# Mutating a minibinder against a DUF433 domain-containing protein

The target is a bacterial DUF433 domain-containing protein.

Target sequence: MVTTGSGSELIVRKPRVQGGEPVIRGTRVPVRSIVIATQEYDGDLARVAHAFTIDEAAVRAALAYYERHTADIDRSIWEHEQAALS

Starting binder sequence: MEEIKLKGKAIFDFVVEALEADPQFNPASAIKLSDGKGERQLSLFYDPKSGHYIKVVVELDKNDNVTITVESKHDISAALDKLKQIIADFEAAQ

This is the structural model for those sequences.
């Protein structure tokens, strides 16, 4: 965990939260859900933040995480979509 | 956009638990409104026929009114059908 004097890590992994997926700190909201919702709301980040009852800053942090871990998050989305098919 | 209106904390709890157990609903958040005003759960239902997600919000207000809101730009019937089955299961267990 890396923390600067100006802020805390907003995207965290905890083994017992969402199977260890990256989530918004203090919530069970996975980064993949923010990515999906952002696409469904055509990039309206205020609407995404409202839907999940989180700050827009947290939405932006999740999307920044996605930019750095795109393949990882895309795989997680695909895996959950496959699980829904069974 | 469709709404299903129900009454009671028992059916609210049953629906929320059913959605949390179903990978297709993959619930993203559950929050309590402050000072006992109610509870709200948001889920993103995956519809494999369209490849799109359907937003499902389950709300319980302070008077035990339950509102399930189902919204998408795309066909929502798959999510509605599953929600109706969950409700029917609750009623059968009464």
């Amino acid at each position: 965990m890396v923390t600067t004097g100006s802020g805390s890590e907003l995207i965290v992994r905890k083994p017992r939260v969402q199977g260890g997926e990256p989530v918004i700190r203090g919530t069970r909201v996975p980064v993949r859900s923010i990515v999906i919702a952002t696409q469904e709301y055509d990039g309206d980040l205020a609407r995404v933040a409202h839907a999940f009852t989180i700050d827009e800053a947290a939405v932006r942090a999740a999307l920044a995480y996605y930019e750095r871990h795109t393949a990882d998050i895309d795989r997680s989305i695909w895996e959950h979509e496959q699980a829904a098919l069974s | 956009m469709e709404e299903i209106k129900l009454k009671g904390k028992a059916i609210f709890d049953f629906v929320v638990e059913a959605l949390e157990a179903d990978p297709q609903f993959n619930p993203a958040s559950a929050i309590k409104l402050s000072d006992g005003k109610g509870e709200r759960q948001l889920s993103l239902f995956y519809d494999p026929k369209s490849g799109h997600y359907i937003k499902v919000v389950v709300e319980l207000d302070k008077n035990d009114n339950v509102t399930i809101t189902v919204e998408s730009k795309h066909d929502i019937s798959a999510a509605l059908d599953k929600l109706k089955q969950i409700i029917a299961d609750f009623e059968a267990a009464q």

All structures and binding outcomes here are computed predictions, with no affinity measurements behind them.

## Round 1: Ala28 to Arg and Arg40 to Gln

Mutating binder Ala28 to Arg and Arg40 to Gln is predicted to diminish binding. Ala28, on strand 2, packs against target Phe52, whereas arginine only grazes target Gln18, Pro30, Arg32 and Ser33. On strand 3, glutamine loses Arg40's hydrogen bond to the backbone of target Ala51. Either loss could be responsible.

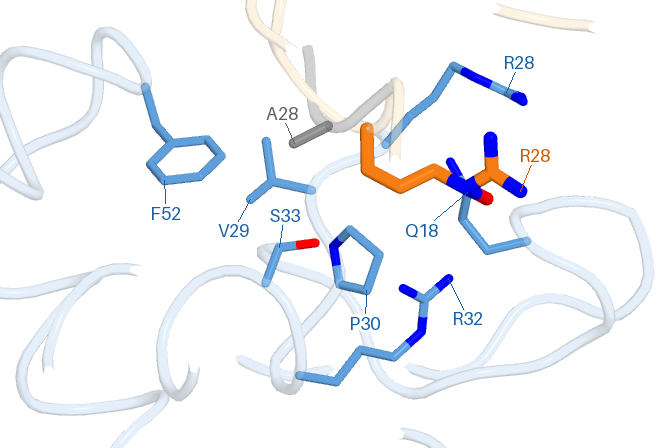
Ala28 to Arg near target Pro30, Arg32 and Phe52, with the old side chain gray, the new one orange and target residues blue. Dashes in these pictures mark polar contacts in a single prediction; the text follows the consensus of the predictions, so the two can differ.

## Round 2: Leu44 to Ser

Leu44 to Ser ranks far lower than the parent sequence. This strand 3 leucine rests against target Ser33 and Ile36. The variant cannot be placed reliably on the target, but a small polar serine probably leaves that surface poorly covered.

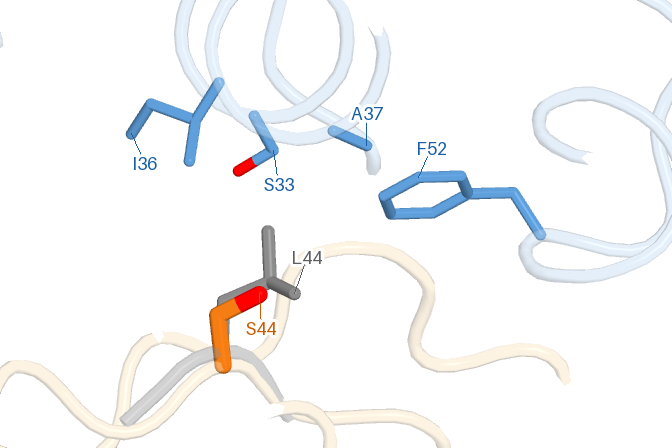
Leu44 to Ser, overlaid on the earlier pose, beside target Ser33 and Ile36.

## Round 3: Tyr46 to Arg

With Tyr46 to Arg, predicted binding is reduced. The strand 3 tyrosine lies against target Glu81. Arginine could in principle pair with that acid, but its modelled position is uncertain, and the ring's broad packing surface may matter more than charge.

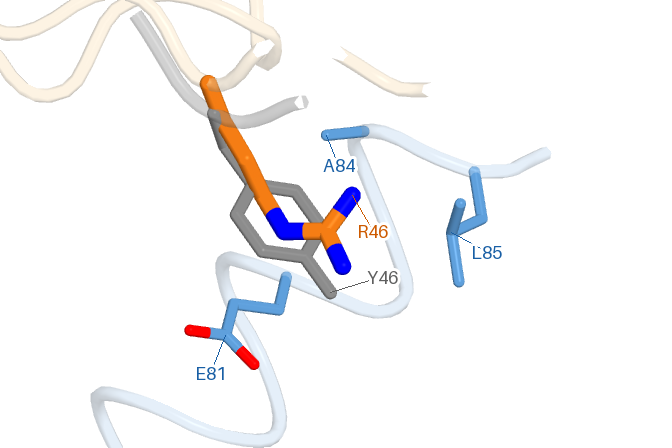
Tyr46 to Arg near target Glu81, Ala84 and Leu85.

## Round 4: Leu44 to Ile and Pro48 to Phe

Together, Leu44 to Ile and Pro48 to Phe are expected to hurt greatly. In the parent sequence, Leu44 covers target Ser33 and Ile36, and the loop residue Pro48 meets target Leu85. No dependable binding arrangement emerges for the variant. Isoleucine branches closer to the backbone and phenylalanine removes proline's rigidity, so either could disturb the fit.

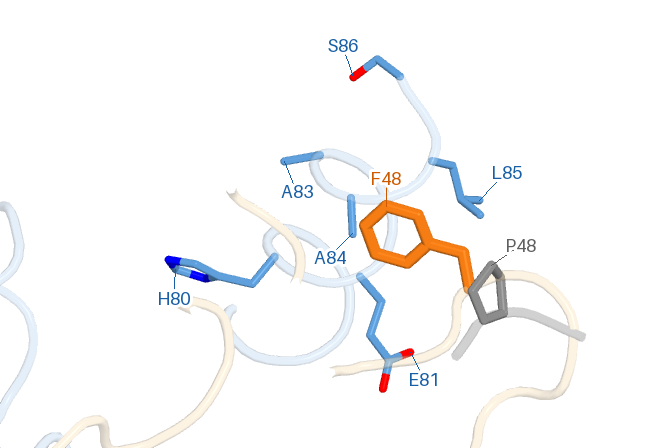
Pro48 to Phe, overlaid on the earlier pose, near target Ala84 and Leu85.

## Round 5: Ala28 to Tyr and Arg40 to Phe

The variant with Ala28 to Tyr and Arg40 to Phe is expected to be a weaker binder. Its placement is uncertain, so the new contacts are unknown. Tyrosine may crowd the space beside target Phe52, and phenylalanine cannot donate arginine's hydrogen bond to target Ala51.

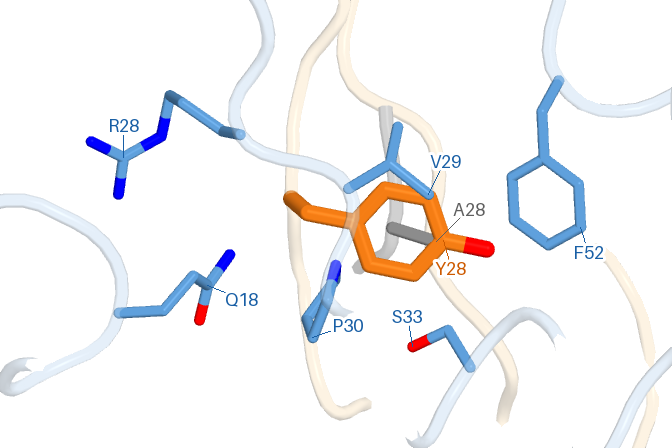
Ala28 to Tyr near target Pro30, Ser33 and Phe52.

## Round 6: Ile31 to Glu

Ile31 to Glu improves predicted binding and enters the parent sequence. The strand 2 isoleucine only brushes target Thr53, and glutamate makes no consistent target contact in this model. The contacts do not explain the gain, although a polar residue may suit this peripheral position.

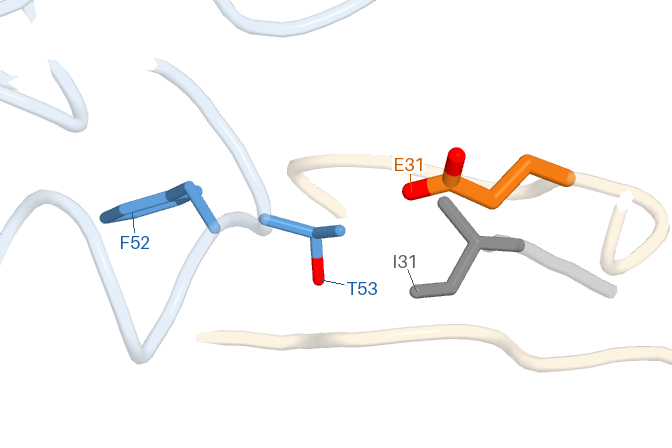
Ile31 to Glu near target Phe52 and Thr53.

## Round 7: Ala30 to Gln

Ala30 to Gln ranks lower, and alanine stays. On strand 2, alanine makes only glancing contact with target Arg28, while glutamine finds no lasting partner. So small a difference in contacts leaves the decline unexplained.

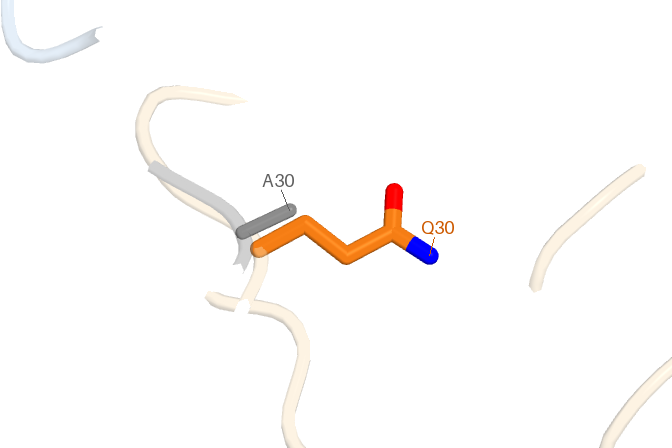
Ala30 to Gln, with no target residue close enough to be drawn.

## Round 8: Gln24 to Tyr

Gln24 to Tyr is predicted to diminish binding sharply. The loop glutamine packs against target Ala84. Tyrosine keeps that contact and adds a hydrogen bond to the same residue's backbone, so the contacts offer no reason for the drop. An extra hydrogen bond does not guarantee a better design.

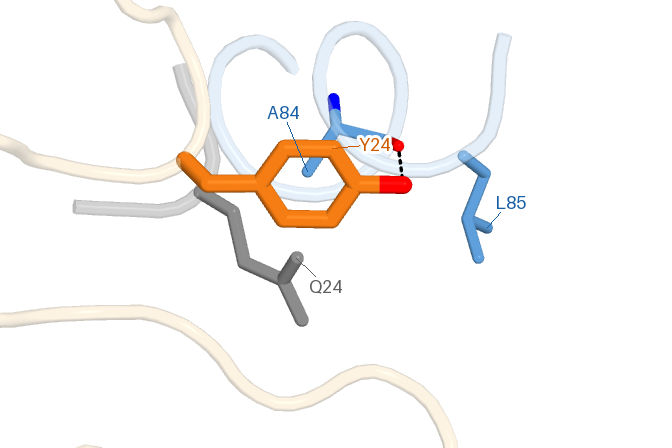
Gln24 to Tyr beside target Ala84 and Leu85.

## Round 9: Lys55 to Phe

Lys55 to Phe is predicted to boost binding greatly and is carried forward. In the parent sequence, this strand 4 lysine barely reaches target Tyr41 and Ala51. Phenylalanine packs against target Ala37, Glu40 and Tyr41, and binder Pro23 gains contact with target Ala84. The rigid ring probably buries this helical surface better than a flexible, charged chain can.

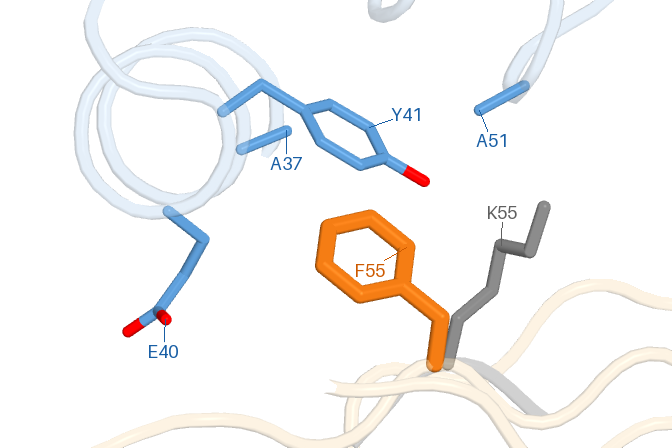
Lys55 to Phe among target Ala37, Glu40, Tyr41 and Ala51.

## Round 10: Asn26 to Gln and Ala30 to Gln

Combining Asn26 to Gln with Ala30 to Gln ranks higher, and both join the parent sequence. On strand 2, Gln26 preserves asparagine's hydrogen bond to target Arg32, while Gln30 makes one to target Arg28, where alanine had no steady contact. The backbone of binder Pro27 now hydrogen bonds to target Gln18, and binder Arg40 and Tyr46 gain packing against target Thr53 and Ala84, respectively.

Ala30 to Gln alone ranked lower in round 7, before Phe55 was present. Its effect may depend on context, or Gln26 may supply the benefit; neither mutation can take the credit alone.

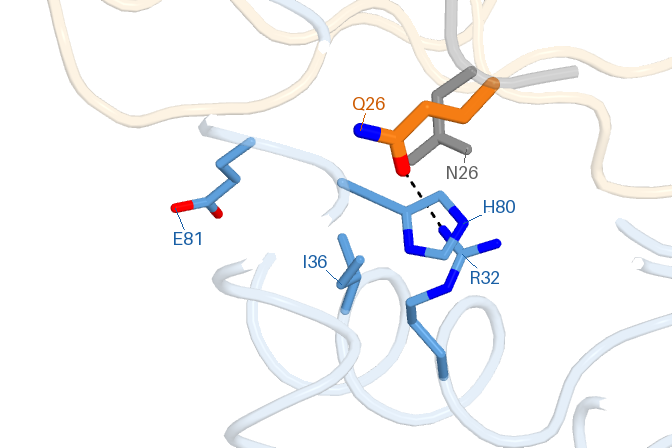
Asn26 to Gln near target Arg32, Ile36 and His80.

## Round 11: Glu31 to His and Tyr53 to Trp

Predicted binding is much reduced by Glu31 to His with Tyr53 to Trp. In the current parent sequence, Glu31 both touches and hydrogen bonds to target Thr53; histidine keeps only the packing. On strand 4, tryptophan retains tyrosine's packing against target Ile36, Glu40 and Glu81 and its backbone bond to Glu40, but loses the hydrogen bond to Glu81. Bonds to target Gln18 and Arg28 also vanish. These polar losses may outweigh new contacts elsewhere with target His80 and Thr53.

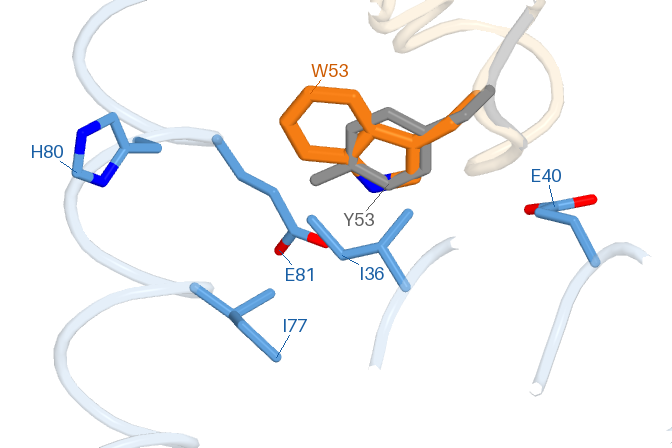
Tyr53 to Trp among target Ile36, Glu40 and Glu81.

## Round 12: Ala28 to Ser

Ala28 to Ser leaves predicted binding essentially unchanged and is not adopted. Serine trades packing against target Phe52 for a hydrogen bond to target Ser33. Binder Gln26 gains contact with target His80, while binder Gln30 loses its bond to target Arg28. A similarly small side chain appears to be tolerated.

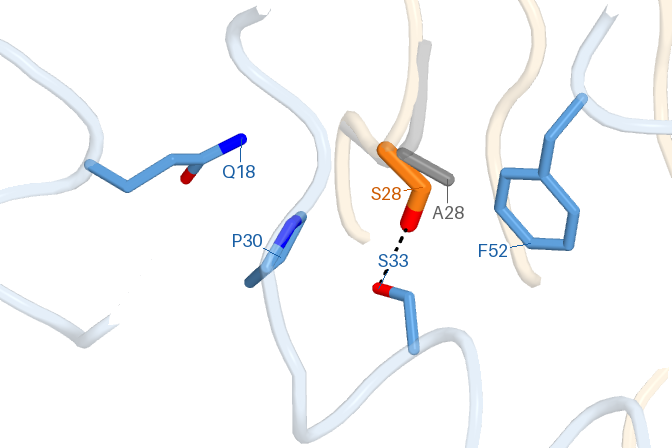
Ala28 to Ser near target Ser33 and Phe52.

## Round 13: Ala28 to Glu and Tyr46 to Trp

Ala28 to Glu paired with Tyr46 to Trp ranks far lower. Glutamate keeps alanine's contact with target Phe52, adds packing against target Pro30 and Ser33, hydrogen bonds to Ser33 and forms a salt bridge with target Arg32. However, tryptophan retains only target Glu81 of tyrosine's partners, losing Ala84, and the bonds to target Gln18 and Arg28 disappear. Either larger side chain may push the binder out of position.

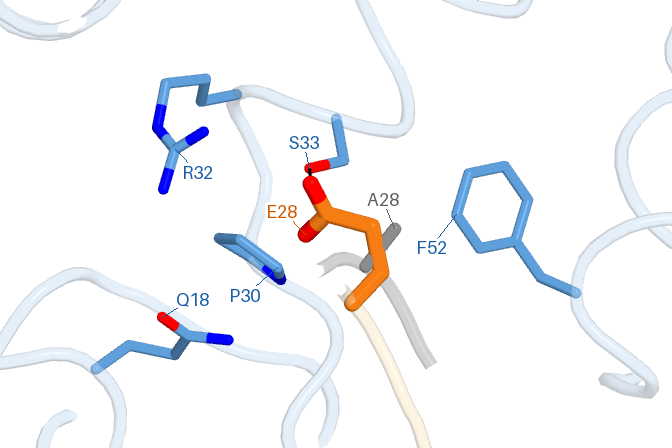
Ala28 to Glu among target Pro30, Arg32, Ser33 and Phe52.

## Round 14: Lys73 to Tyr

Lys73 to Tyr ranks about level with the parent sequence, which keeps lysine. This loop position gives up a salt bridge with target Asp42 for packing against target Glu40, Tyr41 and Arg47, plus a hydrogen bond to Arg47. The two arrangements seem to be of similar value.

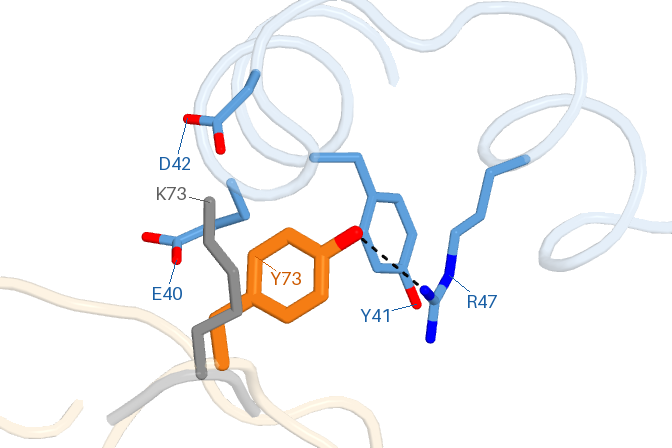
Lys73 to Tyr near target Glu40, Tyr41, Asp42 and Arg47.

## Round 15: Ala28 to Leu

Ala28 to Leu is expected to make a much weaker binder. Leucine touches target Pro30 and Ser33 as well as Phe52, but binder Gln30, Arg40 and His52 lose contacts with target Arg28, Thr53 and Glu40, respectively. This single mutation suggests that bulk at position 28 wedges the surfaces apart, consistent with serine's tolerance and the poorer variants containing arginine, tyrosine or glutamate.

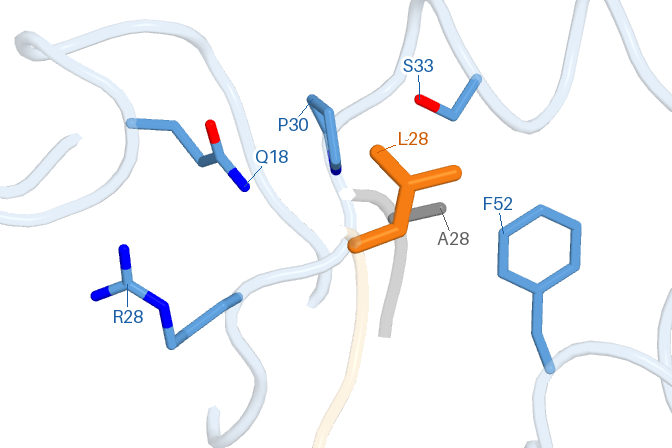
Ala28 to Leu among target Pro30, Ser33 and Phe52.

## Round 16: Leu42 to Ala and Glu71 to Arg

Leu42 to Ala with Glu71 to Arg is expected to hurt. On strand 3, alanine still meets target Phe52, though with a smaller side chain. On strand 5, Glu71 hydrogen bonds to target Tyr41 and forms a salt bridge with target Arg47; arginine loses both and brings two positive charges together. Other contacts are gained and lost around the interface. Repulsion is a plausible cause, but the two mutations are not separated.

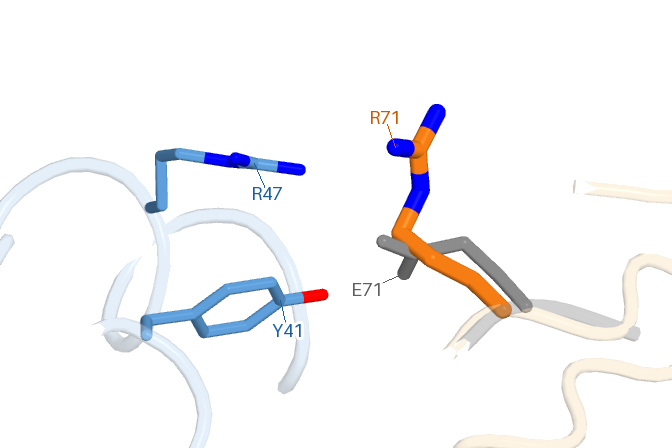
Glu71 to Arg near target Tyr41 and Arg47.

## The resulting design

The best design is the one from round 10, carrying Asn26 to Gln, Ala30 to Gln, Ile31 to Glu and Lys55 to Phe. It ranks far higher than the starting binder, and its interface is predicted with confidence.

Final binder sequence: MEEIKLKGKAIFDFVVEALEADPQFQPASQEKLSDGKGERQLSLFYDPKSGHYIFVVVELDKNDNVTITVESKHDISAALDKLKQIIADFEAAQ

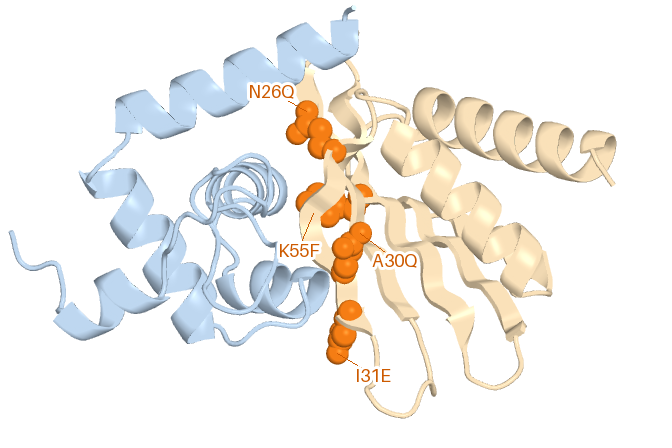
The final complex, with the target pale blue, the binder pale orange and the side chains that differ from the start as orange spheres.

## What this target wants from a binder

The predictions favor nonpolar and aromatic side chains laid across the target's helices. The clearest gain comes from binder Phe55 against target Ala37, Glu40 and Tyr41. Binder Leu44 covers target Ser33 and Ile36, binder Leu42 meets target Phe52, and binder Tyr46 and Tyr53 both engage target Glu81, the latter also by a hydrogen bond. Position 28, beside target Phe52, is best kept as small as alanine or serine.

Around this core, the models favor polar partners: binder Gln26, Gln30, Glu31, Arg40 and Glu71 pair with target Arg32, Arg28, Thr53, the Ala51 backbone and Arg47, respectively, although their individual contributions are uncertain. Position 73 accepts lysine or tyrosine.

The predictions argue against bulk at binder position 28, tyrosine at 24, serine at 44 and arginine at 46. More tentatively, since these come from paired mutations, they disfavor tryptophan at 46 or 53 and a positive charge facing target Arg47. Added contacts at one position deserve trust only when the whole design also ranks higher.